# Mutating a nanobody against a bacteriocin biosynthesis cyclodehydratase domain protein

Target, a bacteriocin biosynthesis cyclodehydratase domain protein from Bacillaceae: MKIQLFEIGEFANRIGDMISKELEPDRVKVENNSLEKLPVRHDADLYMVISEHLCVDLCKYIDNISRNYKKYFLPIVMDHPYLTVGPFVQYSQGACYHCYYGRFMQHNPAPHVTRALEKHYRECIGKGPKGYHPLDAAIVSNWLIYSVKNSFNHFQGKLWRMNLVSRESVTSKVIGIHGCKRCGSKKDEKTRSYFALLNRLIGSYQEGEEYCESIK

Starting nanobody: QVQLVESGGGLVQAGGSLRLSCAASGRSLILYAMGWFRQAPGKERESVAAIDLLGTTTHYADSVKGRFTISRDNSKNTVYLQMNSLKPEDTAVYYCAATDYVSSTAPEDYEYWGQGTQVTVSS

A model of the two together, with the target as the first chain:
């Protein structure tokens, strides 16, 4: 499997170093917001983004590229105190990064803070909080080596998020947004219509979160 | 979030040419599919041309096919509309718009709009 790795900051550089012998990724250090100038390889099978801070524009851009070239995409983003691995994006199948970001913002208790951080990092790539625990880089690196060698296709839409302070982690699966502007689900339209009708008939069903979970 | 500013409109004789520019700021255009729309007085806004996220697929209204060309220059964060063989029927306010969709010609799919530039074609 040919891997292209986009790295933002020291946490990402450390992981890149630790996986290089086993995975031999083509490594690109992202030092500015000129995303159109990134040397994206057409022969990569997997695009990875690893970042010490929020990098939504880079992730959206690589997601667009991975869909167009029918490749895999894996973002790994630190947003203290959380480290999020995923979602694992398979081209042409299931939820995309835009679905993940939409769901993330829907459940975000402080969306204005997230938007402010995104704006900040568009201007100041690599200027996030400094410091990471070396064991966290080692955990991610060993997990990446294992996952790449044991096939990504089992992880479609899955992500896990770890609180770097409490060490608690949660695994979840991103549910595609009906009518997603990038990946749009043709099947979910009929299911959505069914739940809307059912809600009128029984008067208790609520769309939104329960609708999304019911589609699984 | 993305701000769009059109320029290059004006008065031109029938059969002439104009090139409209749409400069974006705040966000990179590589994240968006782009479209040009127009609205003549007393008429509904209509699609003129659209270009997808990567610039590989374009769409044109039947009334402008062969005369108008949409293009994008992501390094300049700008979208263009080259308008040749202009007709008085092309007189309208022209709007640049951006969408999160991979591509679209429907105005309701476009979230971000410029303020427009006037194009007037005299006979």

Residues are numbered sequentially along each chain, not by an antibody scheme. All structures and effects on binding described here are computed, not measured.

The site combines a helical surface with a basic loop carrying target K181 and R182. In the binder's CDR1, R27 forms a salt bridge with target D57, while I30 and L31 rest against target Y61 and its neighbours. In CDR2, L53 and L54 meet target R182 and N68, respectively. CDR3 engages the basic loop through D100, Y101, V102 and E111.

Each design mutates the parent sequence, meaning the best binder so far.

1. Binder L54 contacts target N68, and binder Y101 lies against target K181. What does L54N + Y101N do? Result: Predicted affinity is lower, and the starting sequence remains the parent. The variant has no reliable modelled placement. Small amides may offer too little contact surface, though either mutation could be responsible.

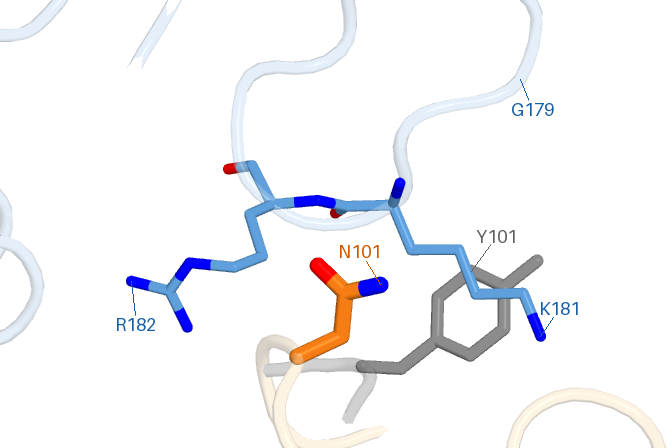
Y101N near target G179, K181 and R182, with the old side chain gray, the new one orange and target residues blue. These views use one predicted model apiece and draw its polar contacts as dashes; the text goes by what most predictions agree on, which may be fewer bonds.

2. Binder L53 rests on target R182, and binder Y101 on target K181. How does L53F + Y101E fare? Result: The predicted effect is positive, and this becomes the parent sequence. The binder shifts, setting F53 against target Y61, N64 and I65, while E101 only grazes the basic loop. Target K181 gains a salt bridge with binder D109 and exchanges packing with binder D100 for V102. Binder L31 loses its backbone hydrogen bond to target R182. An aromatic ring plausibly suits the helix, and an acid the loop, but their contributions cannot be separated.

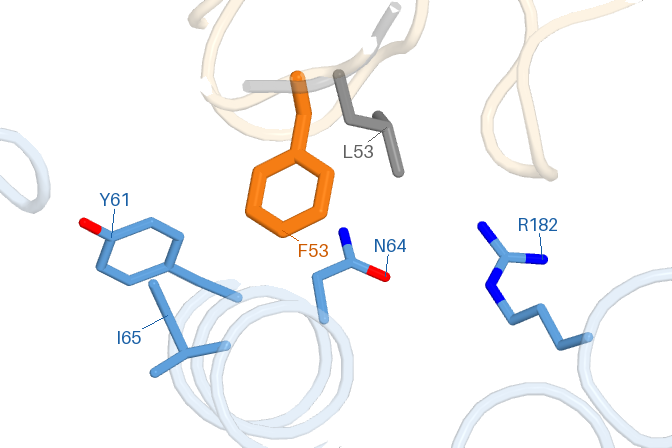
L53F with target Y61, N64, I65 and R182.

3. Binder R27 lies against the like-charged target R122, and binder F53 against target Y61, N64 and I65. What follows from R27W + F53H? Result: Predicted affinity is far lower, so the parent stays. No dependable complex emerges. Histidine may be too polar for the helical patch, and tryptophan may remove a useful charge.

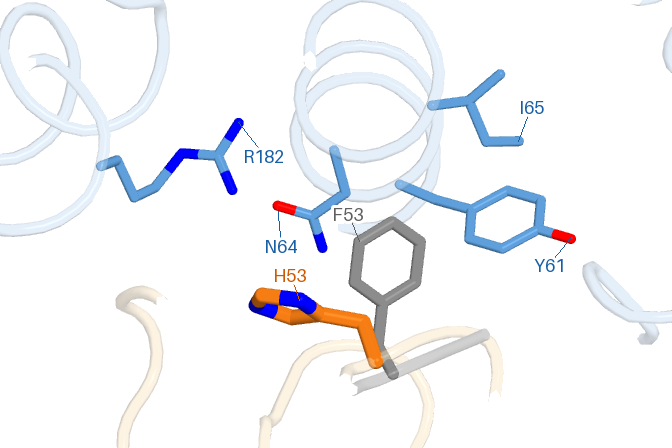
F53H with target Y61, N64, I65 and R182.

4. Binder T56 brushes target N68, while binder T105 makes no lasting contact. What is the effect of T56E + T105S? Result: Predicted affinity is higher, and both mutations carry forward. E56 hydrogen-bonds to target Y69, while S105 remains unengaged. Binder L54 loses its packing with target N68, as does binder V102 with target K181. Glutamate's reach toward the tyrosine is a plausible explanation, although it is not tested alone.

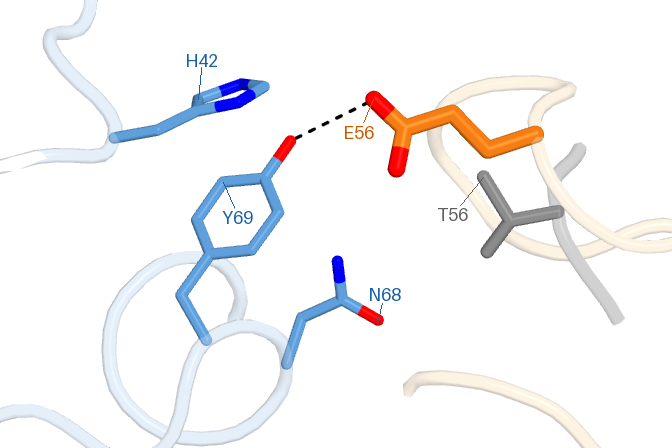
T56E with target H42, N68 and Y69.

5. Binder L31 contacts target D57, K60 and Y61, and its backbone hydrogen-bonds to target N64. Binder L54 now touches target I65 and Y69. How does L31R + L54H compare? Result: The predicted effect is strongly negative, leaving the parent unchanged. The binder cannot be placed with confidence. Arginine might crowd the helix or repel target K60, and both mutations sacrifice nonpolar surface.

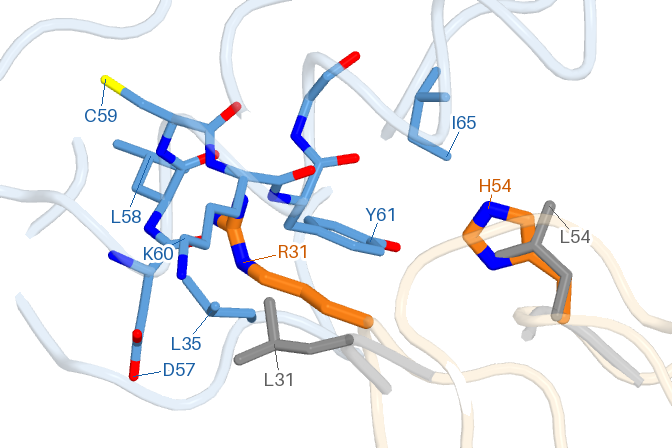
L31R + L54H laid onto the parent's pose, with target residues including D57, K60, Y61 and I65.

6. Binder E108 skims target K181, and binder Y110 has no steady partner. What happens with E108I + Y110F? Result: Predicted affinity is about the same, and the parent is retained. I108 meets target E189 and S193, while F110 stays unengaged. Binder N74 reaches target E36, and binder D109 pairs with target R192. These added contacts bring no clear benefit, and the structure does not explain why.

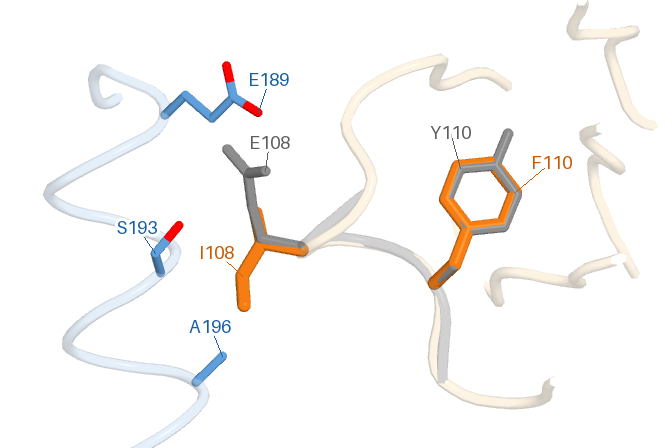
E108I + Y110F with target E189, S193 and A196, the parent laid onto the new pose.

7. Binder R27 forms a salt bridge with target D57, close to target K60 and R122. Binder F53 covers target Y61, N64, I65 and N68. What does R27N + F53L do? Result: The parent stays, as predicted affinity is far lower. No trustworthy pose is found. Losing the salt bridge, the ring's broad surface or both could account for this.

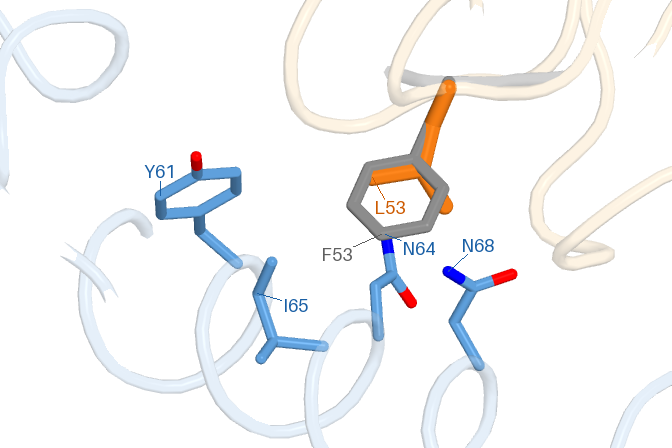
F53L laid onto the parent's pose, with target Y61, N64, I65 and N68.

8. Binder F53 occupies that same patch, while binder E101 touches target K181 and hydrogen-bonds to the backbone of target R182. What about F53L + E101D? Result: The predicted effect is strongly negative, and neither mutation is kept. The binding geometry is uncertain. Another setback involving F53L suggests that the ring matters, but aspartate may also be too short to reach the loop's backbone.

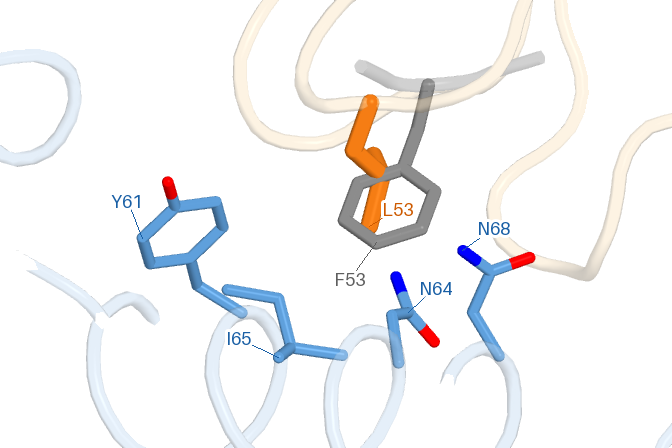
F53L with target Y61, N64, I65 and N68.

9. Binder I30 nestles against target L35, E36 and Y61, and binder D52 lightly touches target N68. How does I30T + D52G fare? Result: Predicted affinity is much lower, so the parent stands. Modelling gives no convincing arrangement. Threonine may weaken hydrophobic packing, while glycine may make CDR2 too flexible.

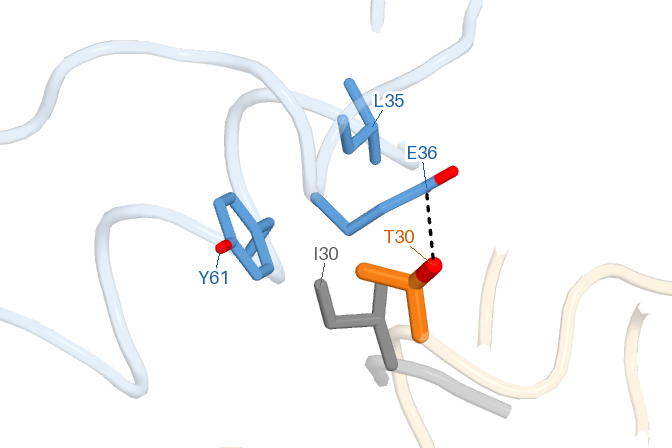
I30T with target L35, E36 and Y61.

10. Neither binder S28 nor binder A106 touches the target consistently. What follows from S28P + A106L? Result: The predicted effect is positive, giving a new parent sequence. P28 sits against target L35 and D57, and binder R27 gains a salt bridge with target E118. L106 finds no steady partner. Proline may add nonpolar contact and stiffen CDR1, although an indirect contribution from L106 remains possible.

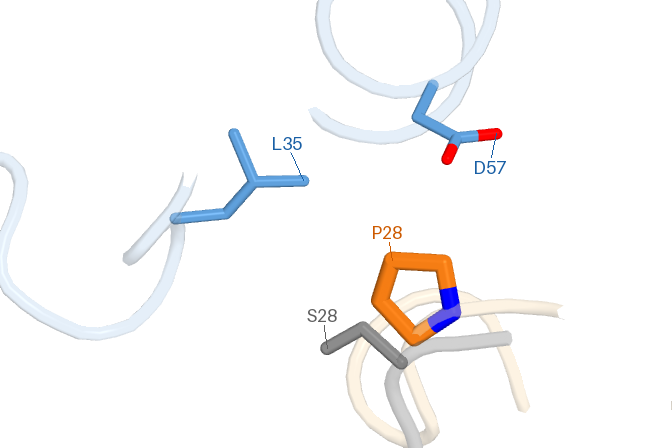
S28P with target L35 and D57.

11. Binder V102 contacts target N64, and binder D109 forms a salt bridge with target R192. What is the effect of V102Y + D109Y? Result: Predicted affinity is far lower, and the design is set aside. Its contacts cannot be reliably assigned. Tyrosine may be too bulky at position 102, and at 109 it cannot preserve the charge pair.

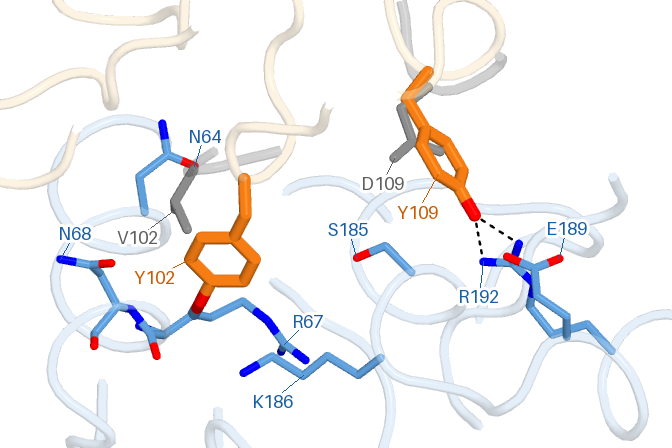
V102Y + D109Y with target residues including N64, R67, N68 and R192.

12. Binder E101 lies along target K181 and R182, hydrogen-bonding to the latter's backbone, while binder D109 pairs with target R192. What happens with E101W + D109Y? Result: The predicted effect is strongly negative, and the parent remains. W101 spreads over target K181, R182, G184, S185 and R192. Y109 contacts target R192, S193 and A196, with a hydrogen bond to the S193 backbone. Binder R27 loses target E118, and binder V102 loses target N64. Broader packing apparently cannot make up for removing acids beside this basic region.

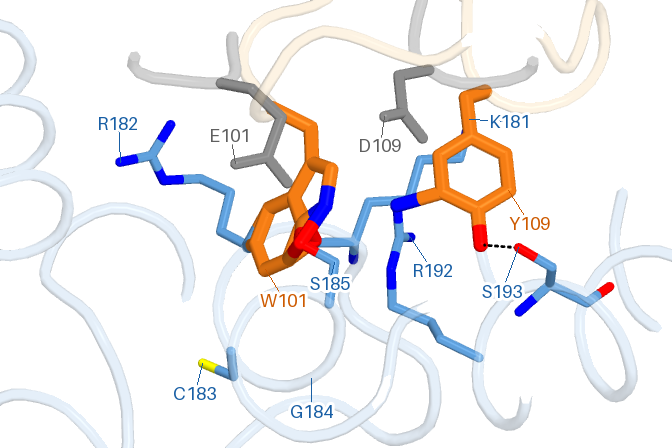
E101W + D109Y with target residues including K181, R182, R192 and S193.

13. Binder L54 rests on target I65 and Y69, and binder E101 holds target K181 and R182 as before. How does L54S + E101W compare? Result: Predicted affinity is much lower, and neither mutation carries forward. The binder moves, leaving S54 just brushing target N68 and W101 against target H98, C180, K181 and R182. Binder D100 and D109 gain salt bridges with target K60 and K181, respectively, but CDR1 loses contacts with target D57, K60 and E118. Tryptophan's bulk or the missing leucine may disturb the wider fit.

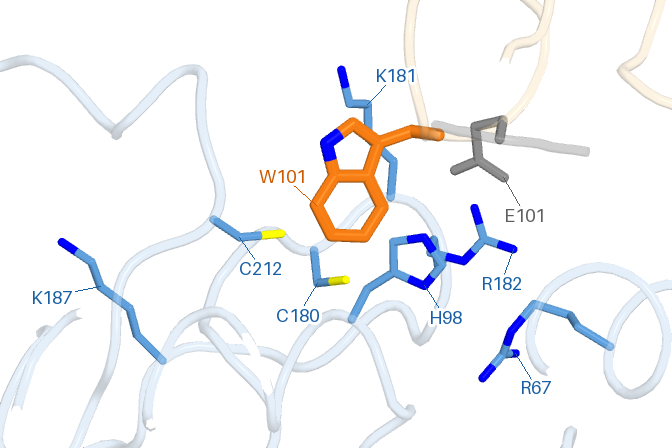
E101W with target residues including H98, C180, K181 and R182.

14. Binder R27 forms salt bridges with target D57 and E118, and binder V102 touches target N64. What does R27N + V102Y do? Result: The predicted effect is large and negative, so the parent is kept. In a shifted pose, N27 only grazes target R122, and Y102 scarcely reaches target R67. This fits a need for charge at 27, compactness at 102 or both.

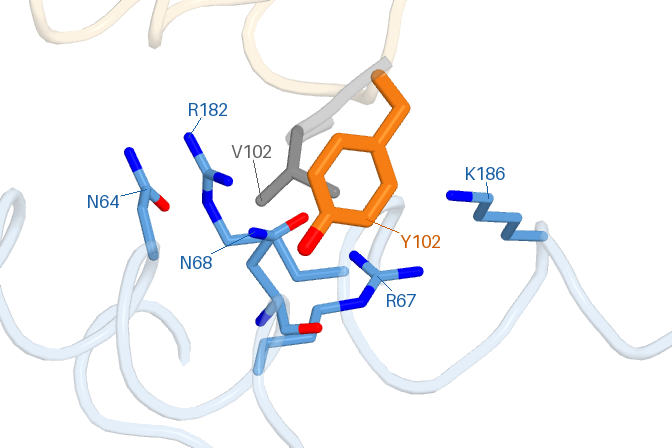
V102Y with target N64, R67, N68, R182 and K186.

15. In the parent, neither binder P107 nor binder E111 has a lasting target contact. How does P107I + E111D fare? Result: Predicted affinity is higher, and both mutations are kept. D111 forms a salt bridge with target K181, as E111 does in the starting design, while I107 remains unengaged. The shorter acid may be better placed, or removing proline may let CDR3 adjust.

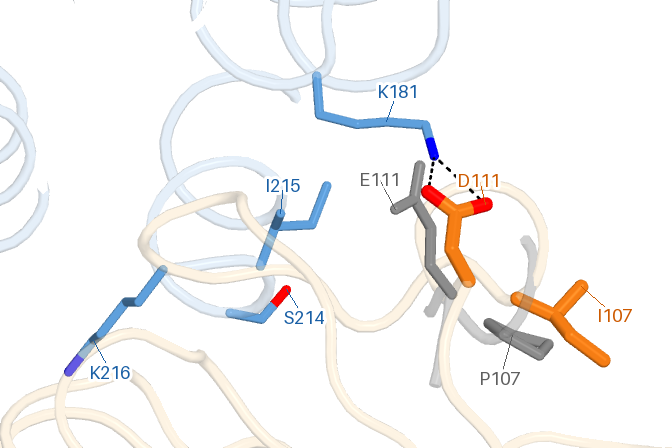
P107I + E111D with target K181, S214, I215 and K216.

Design 15 is the best overall, with a confidently modelled interface and far higher predicted affinity than the start. It carries S28P + L53F + T56E + Y101E + T105S + A106L + P107I + E111D.

Final nanobody: QVQLVESGGGLVQAGGSLRLSCAASGRPLILYAMGWFRQAPGKERESVAAIDFLGETTHYADSVKGRFTISRDNSKNTVYLQMNSLKPEDTAVYYCAATDEVSSSLIEDYDYWGQGTQVTVSS

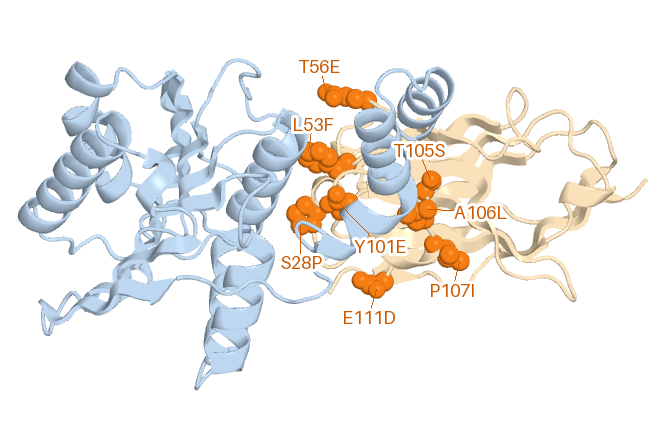
The whole final complex, with the target pale blue, the binder pale orange and side chains that differ from the start as orange spheres.

The predictions favor a binder that brings nonpolar side chains to the target's helices and acids to its basic loop. Because mutations come in pairs, the preferences at individual positions are inferences.

On the helices, binder I30, L31 and aromatic F53 surround target Y61, while binder L54 covers target I65 and compact V102 fits against target N64 and R67. Target D57 is served by positively charged R27 and neighbouring P28. Binder E56 belongs to a favorable pair, although its hydrogen bond to target Y69 is not among the final contacts.

At the loop, the predictions favor glutamate at binder position 101, which ends up against target K181 and paired with target R67. Binder D111 also pairs with target K181, and the backbone of binder D100 hydrogen-bonds to target R182.

The predictions disfavor polar replacements at 30, 31, 53 and 54, a return to leucine at 53, loss of arginine at 27, and bulky aromatics in place of E101, V102 or D109. Extra contact alone does not ensure higher predicted affinity, particularly when it costs a complementary charge.